Designing a minibinder against a TRZ/ATZ family protein

The target is a TRZ/ATZ family protein from Eubacteriales, or possibly one domain of it.

Target sequence: MIKVDTKDIEILKTLNAGDIVSISGTIYTARDAAHKKIFALMKDNEPLPFPLQNSFVYYTGATPAKDGEPYGSCGPTTSKRMDVYTPDMLDAGLKGIIGKGARTRAVVDAIKRNGAVYFVAIGGAGAFYKSAIKSAEVIAFPELLSEAVTKLEVEGFECVVGVDSKGNDIFNK

Starting minibinder: QRREPLIEFFIDFPEQVAGLNPRQRRIFLRLLRILLKKNNVDFFDDDDDDFDYETFRRAERRFLAQR

In silico complex, binder last:
């Protein structure tokens, strides 16, 4: 199992579609409503309220955390709903994406041209993934509640390379 | 309690893999096995060398029967 540190962007070019990896470091959460807000800021040429360049984004919105736990159950949401935003985010410097399900050709092409990687997590496994979350801090759009952009520090977040930086895609038959 | 997290899993994961061919499905089943072992969740017979979708469905039925 390949270890991926989110600070080590150069490792992304070495990953192959179908590889199982363990991600550690900083990731940011953003799903549907957060993507819509980020895209609007980008179109208006406004500063983003979180660092996008060389970042990892996880498509999730957690349930409320239990007392004493840093984060709630955080399973992946359907990545294709973010496809309309994703090429622009990748062209702006996003490098790692974690979600579930296949992506359109436009997203696969954007992953390839930007040397990025799309990772796929197990659906419905949010209670298991929560154990990898060591800290969580809402950093943007707190009005979105569960969909607020939240900065996570993770250790040992297991997922599979869905689309590698060469454009190979596990969802192609 | 482990049952509530497992109910969400047994709703979502089958849908995630249902449209995949056997090669694609094996990738996700390998990842699932790693995740379950890490979290000390034993749905499956330890003697099962070829973890497949039917093995997963048998474990689901066993889990639901213990409710």
């Amino acid at each position: 199992m390949i270890k991926v540190d989110t600070k080590d962007i150069e490792i992304l070019k070495t990953l192959n579609a179908g590889d199982i990896v363990s991600i550690s470091g900083t990731i940011y959460t953003a799903r549907d409503a957060a993507h819509k807000k980020i895209f609007a800021l980008m179109k208006d040429n406004e500063p983003l309220p979180f660092p996008l360049q060389n970042s990892f984004v996880y498509y999730t919105g957690a349930t409320p955390a239990k007392d004493g736990e840093p984060y709630g159950s955080c399973g992946p949401t359907t990545s294709k709903r973010m496809d309309v935003y994703t090429p622009d985010m990748l062209d702006a410097g996003l490098k790692g994406i974690i979600g579930k399900g296949a992506r359109t050709r436009a997203v696969v092409d954007a992953i390839k041209r930007n040397g990025a990687v799309y990772f796929v997590a197990i659906g419905g496994a949010g209670a298991f993934y929560k154990s990898a979350i060591k800290s969580a801090e809402v950093i943007a759009f707190p009005e979105l509640l569960s969909e607020a952009v939240t900065k996570l520090e993770v250790e040992g977040f297991e997922c599979v390379v869905g689309v590698d930086s060469k454009g190979n895609d596990i969802f192609n038959k | 309690q482990r049952r509530e997290p497992l109910i969400e899993f047994f709703i979502d994961f089958p849908e995630q893999v249902a449209g995949l061919n056997p090669r694609q499905r094996r990738i996700f089943l390998r990842l699932l096995r790693i995740l379950l072992k890490k979290n000390n969740v034993d749905f499956f017979d330890d003697d099962d060398d070829d973890f497949d979708y039917e093995t997963f469905r048998r474990a689901e039925r066993r889990f639901l029967a213990q409710r």

All structures and binding effects here are predictions from computer models, not measurements.

The first design changes F to L at position 13, in the binder's first helix, and the predicted call is worse. Leucine still touches the target's I122, as phenylalanine does, but the binder's L32 loses contact with that residue. Although the binder's D12 gains a salt bridge to the target's K100, the smaller side chain probably covers I122 less well.

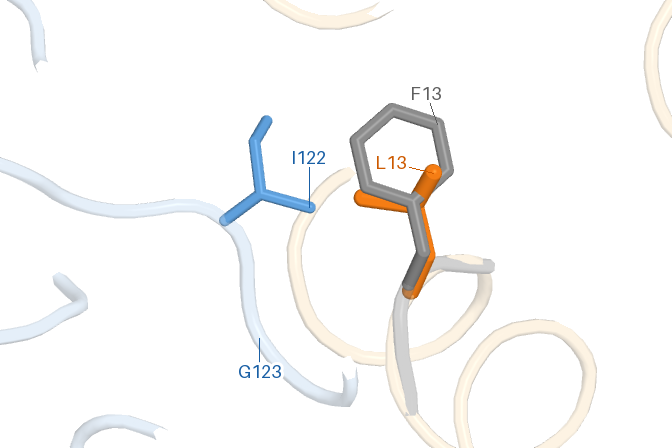
F to L at position 13 beside the target's I122 and G123, with the old side chain gray, the new one orange and target residues blue. Throughout, dashed lines are the polar contacts of just the one model drawn; the text follows the consensus of the predictions, so the two can differ.

Further along that helix, Q to E at position 16 gives a predicted loss in affinity. Glutamine hydrogen-bonds to the target's backbone at A121 and G123 and rests against I122. Glutamate keeps the G123 bond and forms a salt bridge with the target's K100, but gives up A121 and I122. The charge pair apparently cannot replace an amide that both donates and accepts hydrogen bonds.

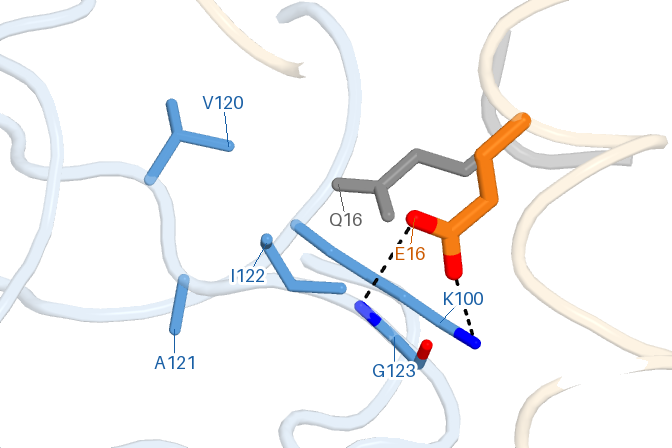
Q to E at position 16, with the target's K100 and V120 through G123.

Modelled with Q to L at position 24, in the second helix, the binder seems no different in strength. Glutamine's hydrogen bonds to the target's backbone at I170 and F171 give way to a nonpolar contact with I170. The trade may be roughly even, and the starting design remains the best so far.

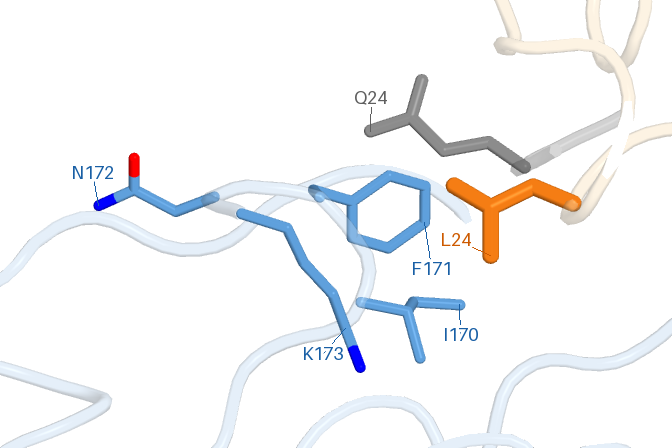
Q to L at position 24, near the target's I170 through K173.

For L to E at position 35, also in the second helix, the prediction is far worse. Leucine sits against the target's I122 and Y129, while the glutamate variant cannot be placed reliably on the target. Burying a charge among these nonpolar surfaces is likely too costly.

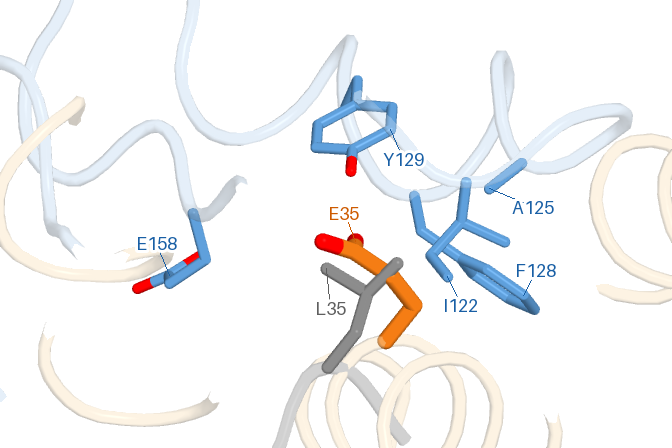
L to E at position 35, overlaid on the earlier design's pose, with the target's I122, F128 and Y129.

One helical turn back, L to F at position 31 brings a large loss in predicted affinity. Phenylalanine keeps leucine's contacts with the target's I20, I122, E158 and C159, and adds V160. However, the binder's L32 loses the target's I122, and its L35 loses Y129. The ring may be too bulky to let its neighbors settle.

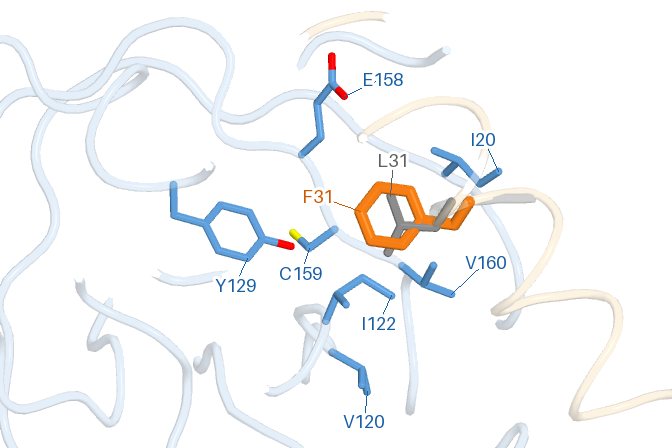
L to F at position 31, among the target's I20, I122, E158, C159 and V160.

With F to I at position 13, the modelled binder looks much weaker. Isoleucine only grazes the target's I122 and G123. The binder's F9 and Q16 also lose I122, and Q16 loses its bond to the target's A121. Both aliphatic replacements trail phenylalanine, suggesting that the ring's reach matters, and isoleucine's branch near the backbone may make it the poorer fit.

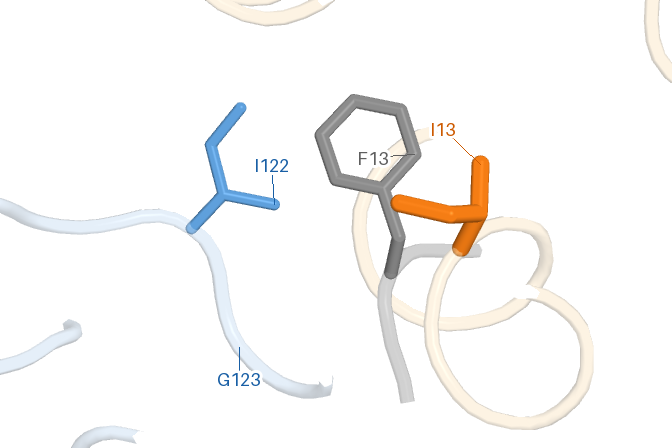
F to I at position 13, beside the target's I122 and G123.

Q to M at position 16 is predicted to be worse. Methionine preserves the contact with the target's I122 but cannot reproduce glutamine's hydrogen bonds to the A121 and G123 backbone. A similar length is apparently not enough without the polar tip.

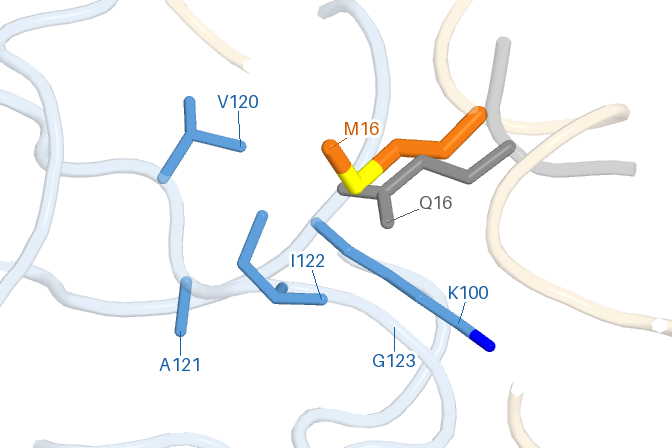
Q to M at position 16, with the target's A121, I122 and G123.

In the second helix, F to W at position 28 causes a steep drop in computed affinity. Phenylalanine nestles among the target's V120, I122, V160, I170 and F171. Tryptophan keeps all but I122, and the binder's Q24 loses its bond to the target's F171. This hydrophobic pocket seems poorly shaped for the larger ring system.

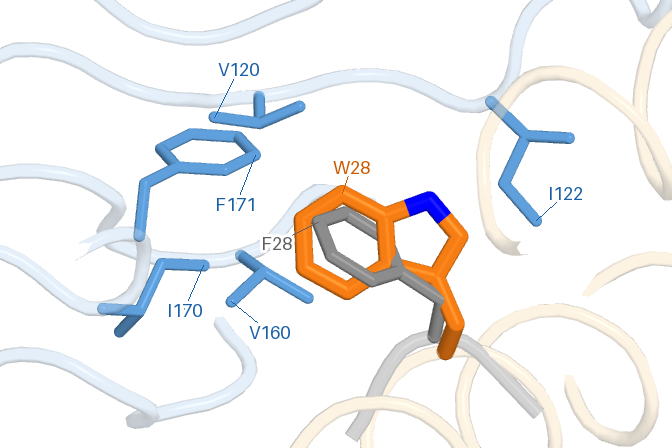
F to W at position 28, among the target's V120, I122, V160, I170 and F171.

The design with L to K at position 35 is modelled as a much weaker binder. No dependable arrangement of the complex emerges to replace the one in which leucine meets the target's I122 and Y129. Since glutamate fares similarly, this spot appears to resist charge of either sign.

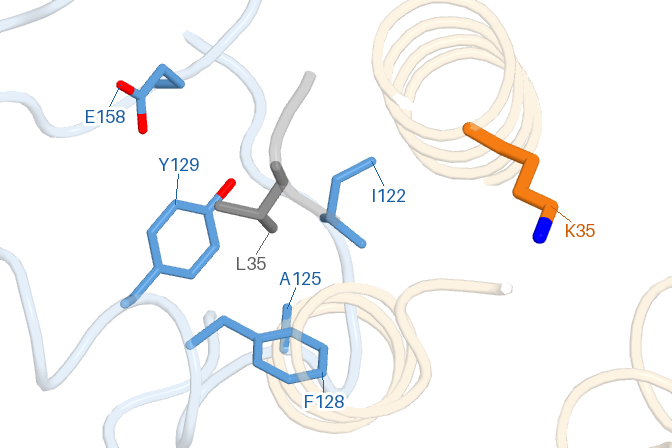
L to K at position 35, overlaid on the earlier design's pose, with the target's I122, Y129 and E158.

For I to L at position 27, in the second helix, the predicted call is no real difference. Leucine retains isoleucine's contacts with the target's G18 and V160 and also reaches I20 and I170, while the binder's Q24 loses its bond to the target's F171. The changes may cancel out, and isoleucine stays.

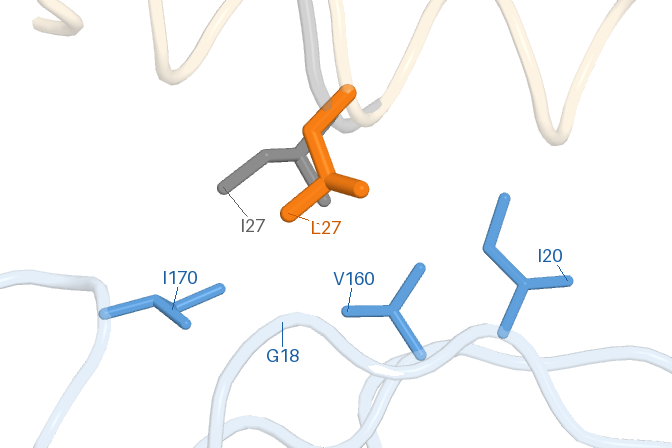
I to L at position 27, with the target's G18, I20, V160 and I170.

L to K at position 31 leads to a large predicted loss in affinity. The original leucine lies against the target's I20, I122, E158 and C159, but the model cannot confidently position the lysine variant. Even with an acidic residue nearby, this site seems to need a nonpolar side chain of leucine's size.

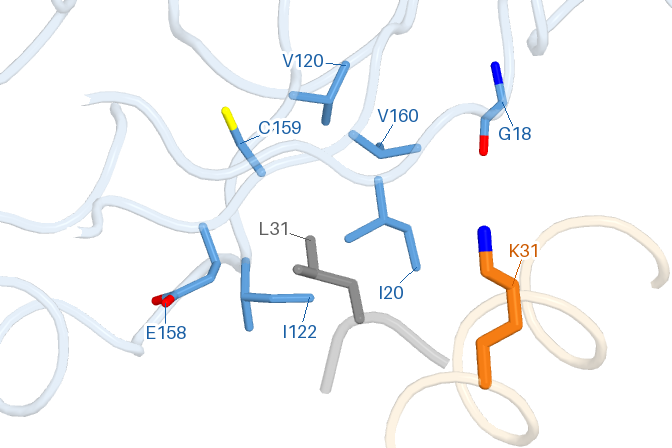
L to K at position 31, overlaid on the earlier design's pose, with the target's I20, I122, E158 and C159.

Modelled with Q to N at position 16, the binder appears far weaker. Asparagine has the same amide on a shorter side chain, and it keeps the bond to the target's G123 while missing A121 and I122. Every replacement tried here loses the A121 bond, which suggests that glutamine's length and chemistry are both needed.

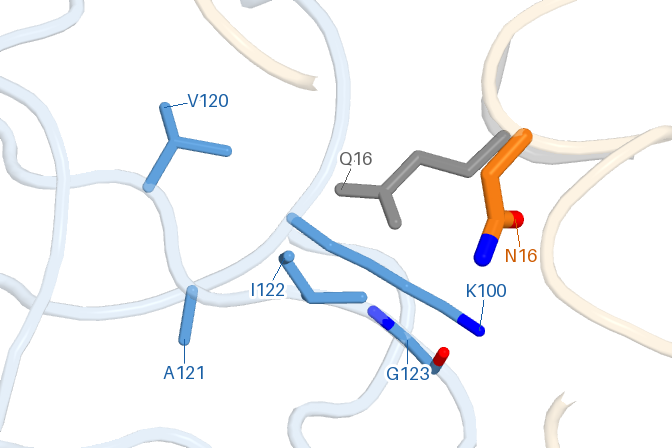
Q to N at position 16, with the target's A121, I122 and G123.

V to F at position 41, in the loop after the second helix, comes out about the same in the prediction. Both side chains touch the target's F128, and the ring finds no new partner. Extra bulk seems to offer little here, so valine is kept.

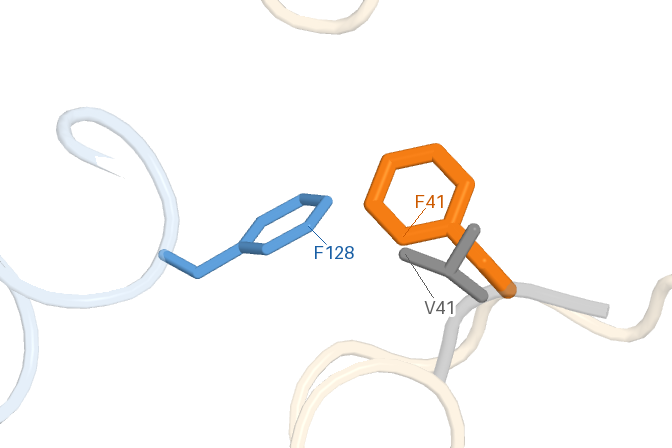
V to F at position 41, next to the target's F128.

In the third helix, F to Y at position 56 gives a predicted gain in affinity. Neither residue makes lasting contact with the target. The binder's P5 newly touches the target's F128, but the contacts do not really explain the gain, which could arise indirectly through the binder's own fold. This becomes the best design so far, and Y56 is carried forward.

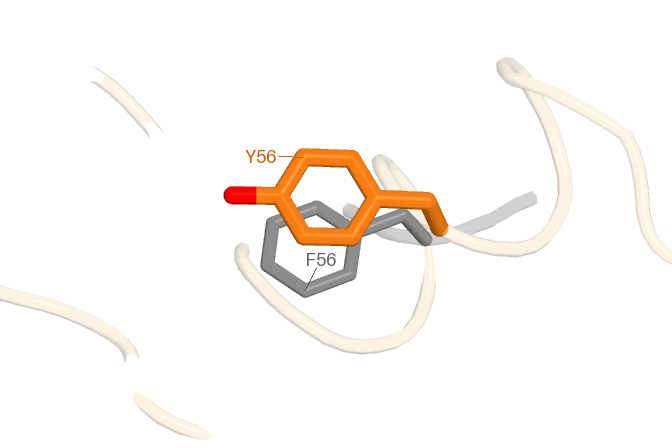
F to Y at position 56, with no target residue close enough to show.

On that background, F to A at position 9, in the first helix, yields a seemingly weaker binder in the model. The backbone hydrogen bond to the target's G124 survives, since it needs no side chain. Alanine cannot reach the target's I122 as phenylalanine does, and that lost packing probably accounts for the decline.

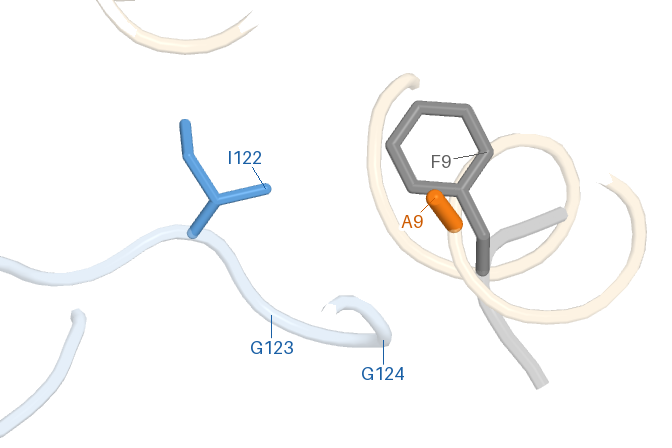
F to A at position 9, with the target's I122, G123 and G124.

For R to Y at position 30, in the second helix, the predicted call is far worse. Arginine leans against the target's I20 in the best design so far, whereas the tyrosine variant has no trustworthy placement on the target. Such a modest contact does not explain so large an effect, though a rigid ring may fit badly where a flexible, charged chain is comfortable.

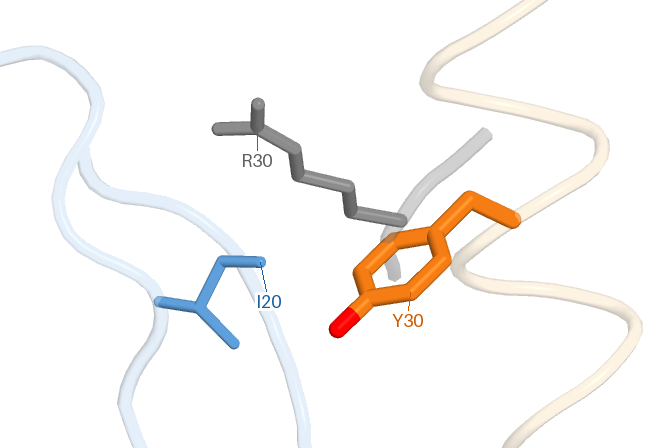
R to Y at position 30, overlaid on the earlier design's pose, beside the target's I20.

F to W at position 9 lowers the computed affinity. Tryptophan touches the target's G124 and F128, but loses phenylalanine's contact with I122 and the backbone bond to G124. Smaller and larger replacements both give up I122, pointing to phenylalanine as the best fit of those tried.

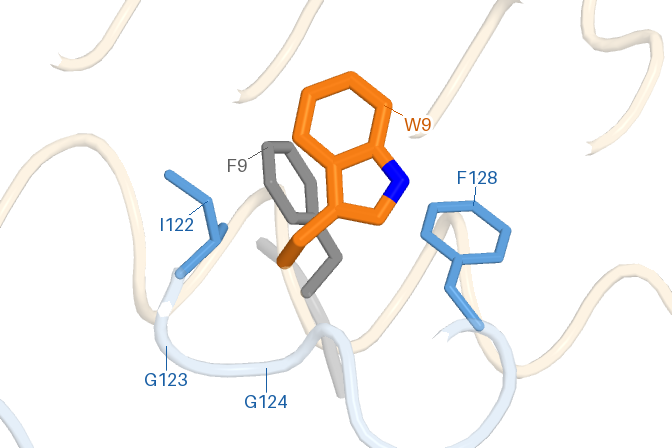
F to W at position 9, with the target's I122, G124 and F128.

With P to D at position 5, early in the first helix, the modelled binder looks stronger. Proline touches the target's A127 and F128, and aspartate touches only A127, so these contacts do not account for the improvement. A negative charge often stabilizes the start of a helix, which may help here. The design with both D5 and Y56 is now the best so far.

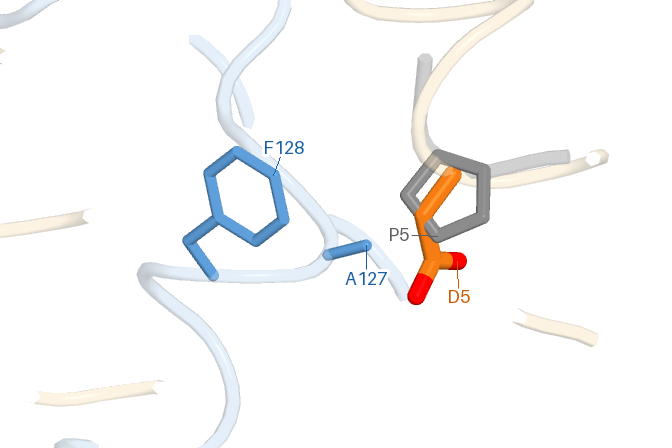
P to D at position 5, near the target's A127 and F128.

L to I at position 35 is predicted to be worse. Isoleucine keeps the target's I122 and Y129 and adds F128. Elsewhere, the binder's E8 loses a hydrogen bond to the target's S73, and its D12 loses both the K100 salt bridge and a bond to the G124 backbone. Staying nonpolar is gentler than adding charge, but the different branching may shift how the binder sits.

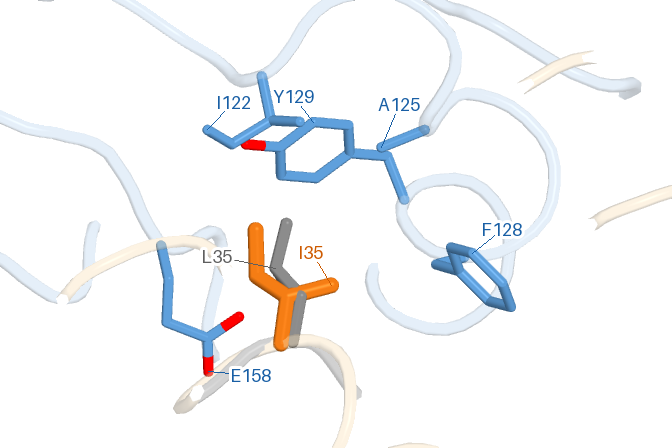
L to I at position 35, with the target's I122, F128 and Y129.

The best design overall combines F to Y at position 56 with P to D at position 5. It is predicted to bind far better than the starting design, and its interface is modelled with confidence.

Final minibinder: QRREDLIEFFIDFPEQVAGLNPRQRRIFLRLLRILLKKNNVDFFDDDDDDFDYETYRRAERRFLAQR

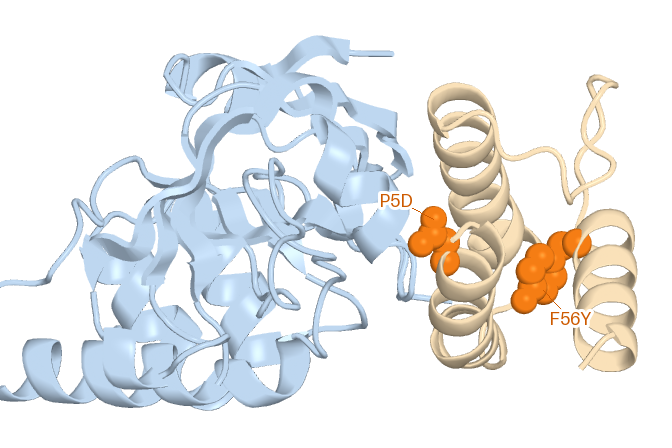
The final complex, with the target pale blue, the binder pale orange and the side chains that differ from the start as orange spheres.

The predictions favor a binder that surrounds the target's I122 with closely fitted hydrophobic side chains: phenylalanine at positions 9, 13 and 28, and leucine at 31 and 35. They also favor glutamine at 16, reaching the target's backbone at A121 and G123. Around this core, the final model pairs the binder's D12 with the target's K100 and its K38 with E158, though neither binder position was varied.

Binder positions 24, 27 and 41 tolerate the nonpolar substitutions tried, without predicted benefit. Aspartate at 5 and tyrosine at 56 are favored, probably for indirect reasons. The changes to avoid are charge at 31 or 35, larger rings at 9, 28 or 31, smaller side chains at 9 or 13, isoleucine at 35, and tyrosine in place of arginine at 30. In these models, reaching more target residues matters less than preserving the fit around I122.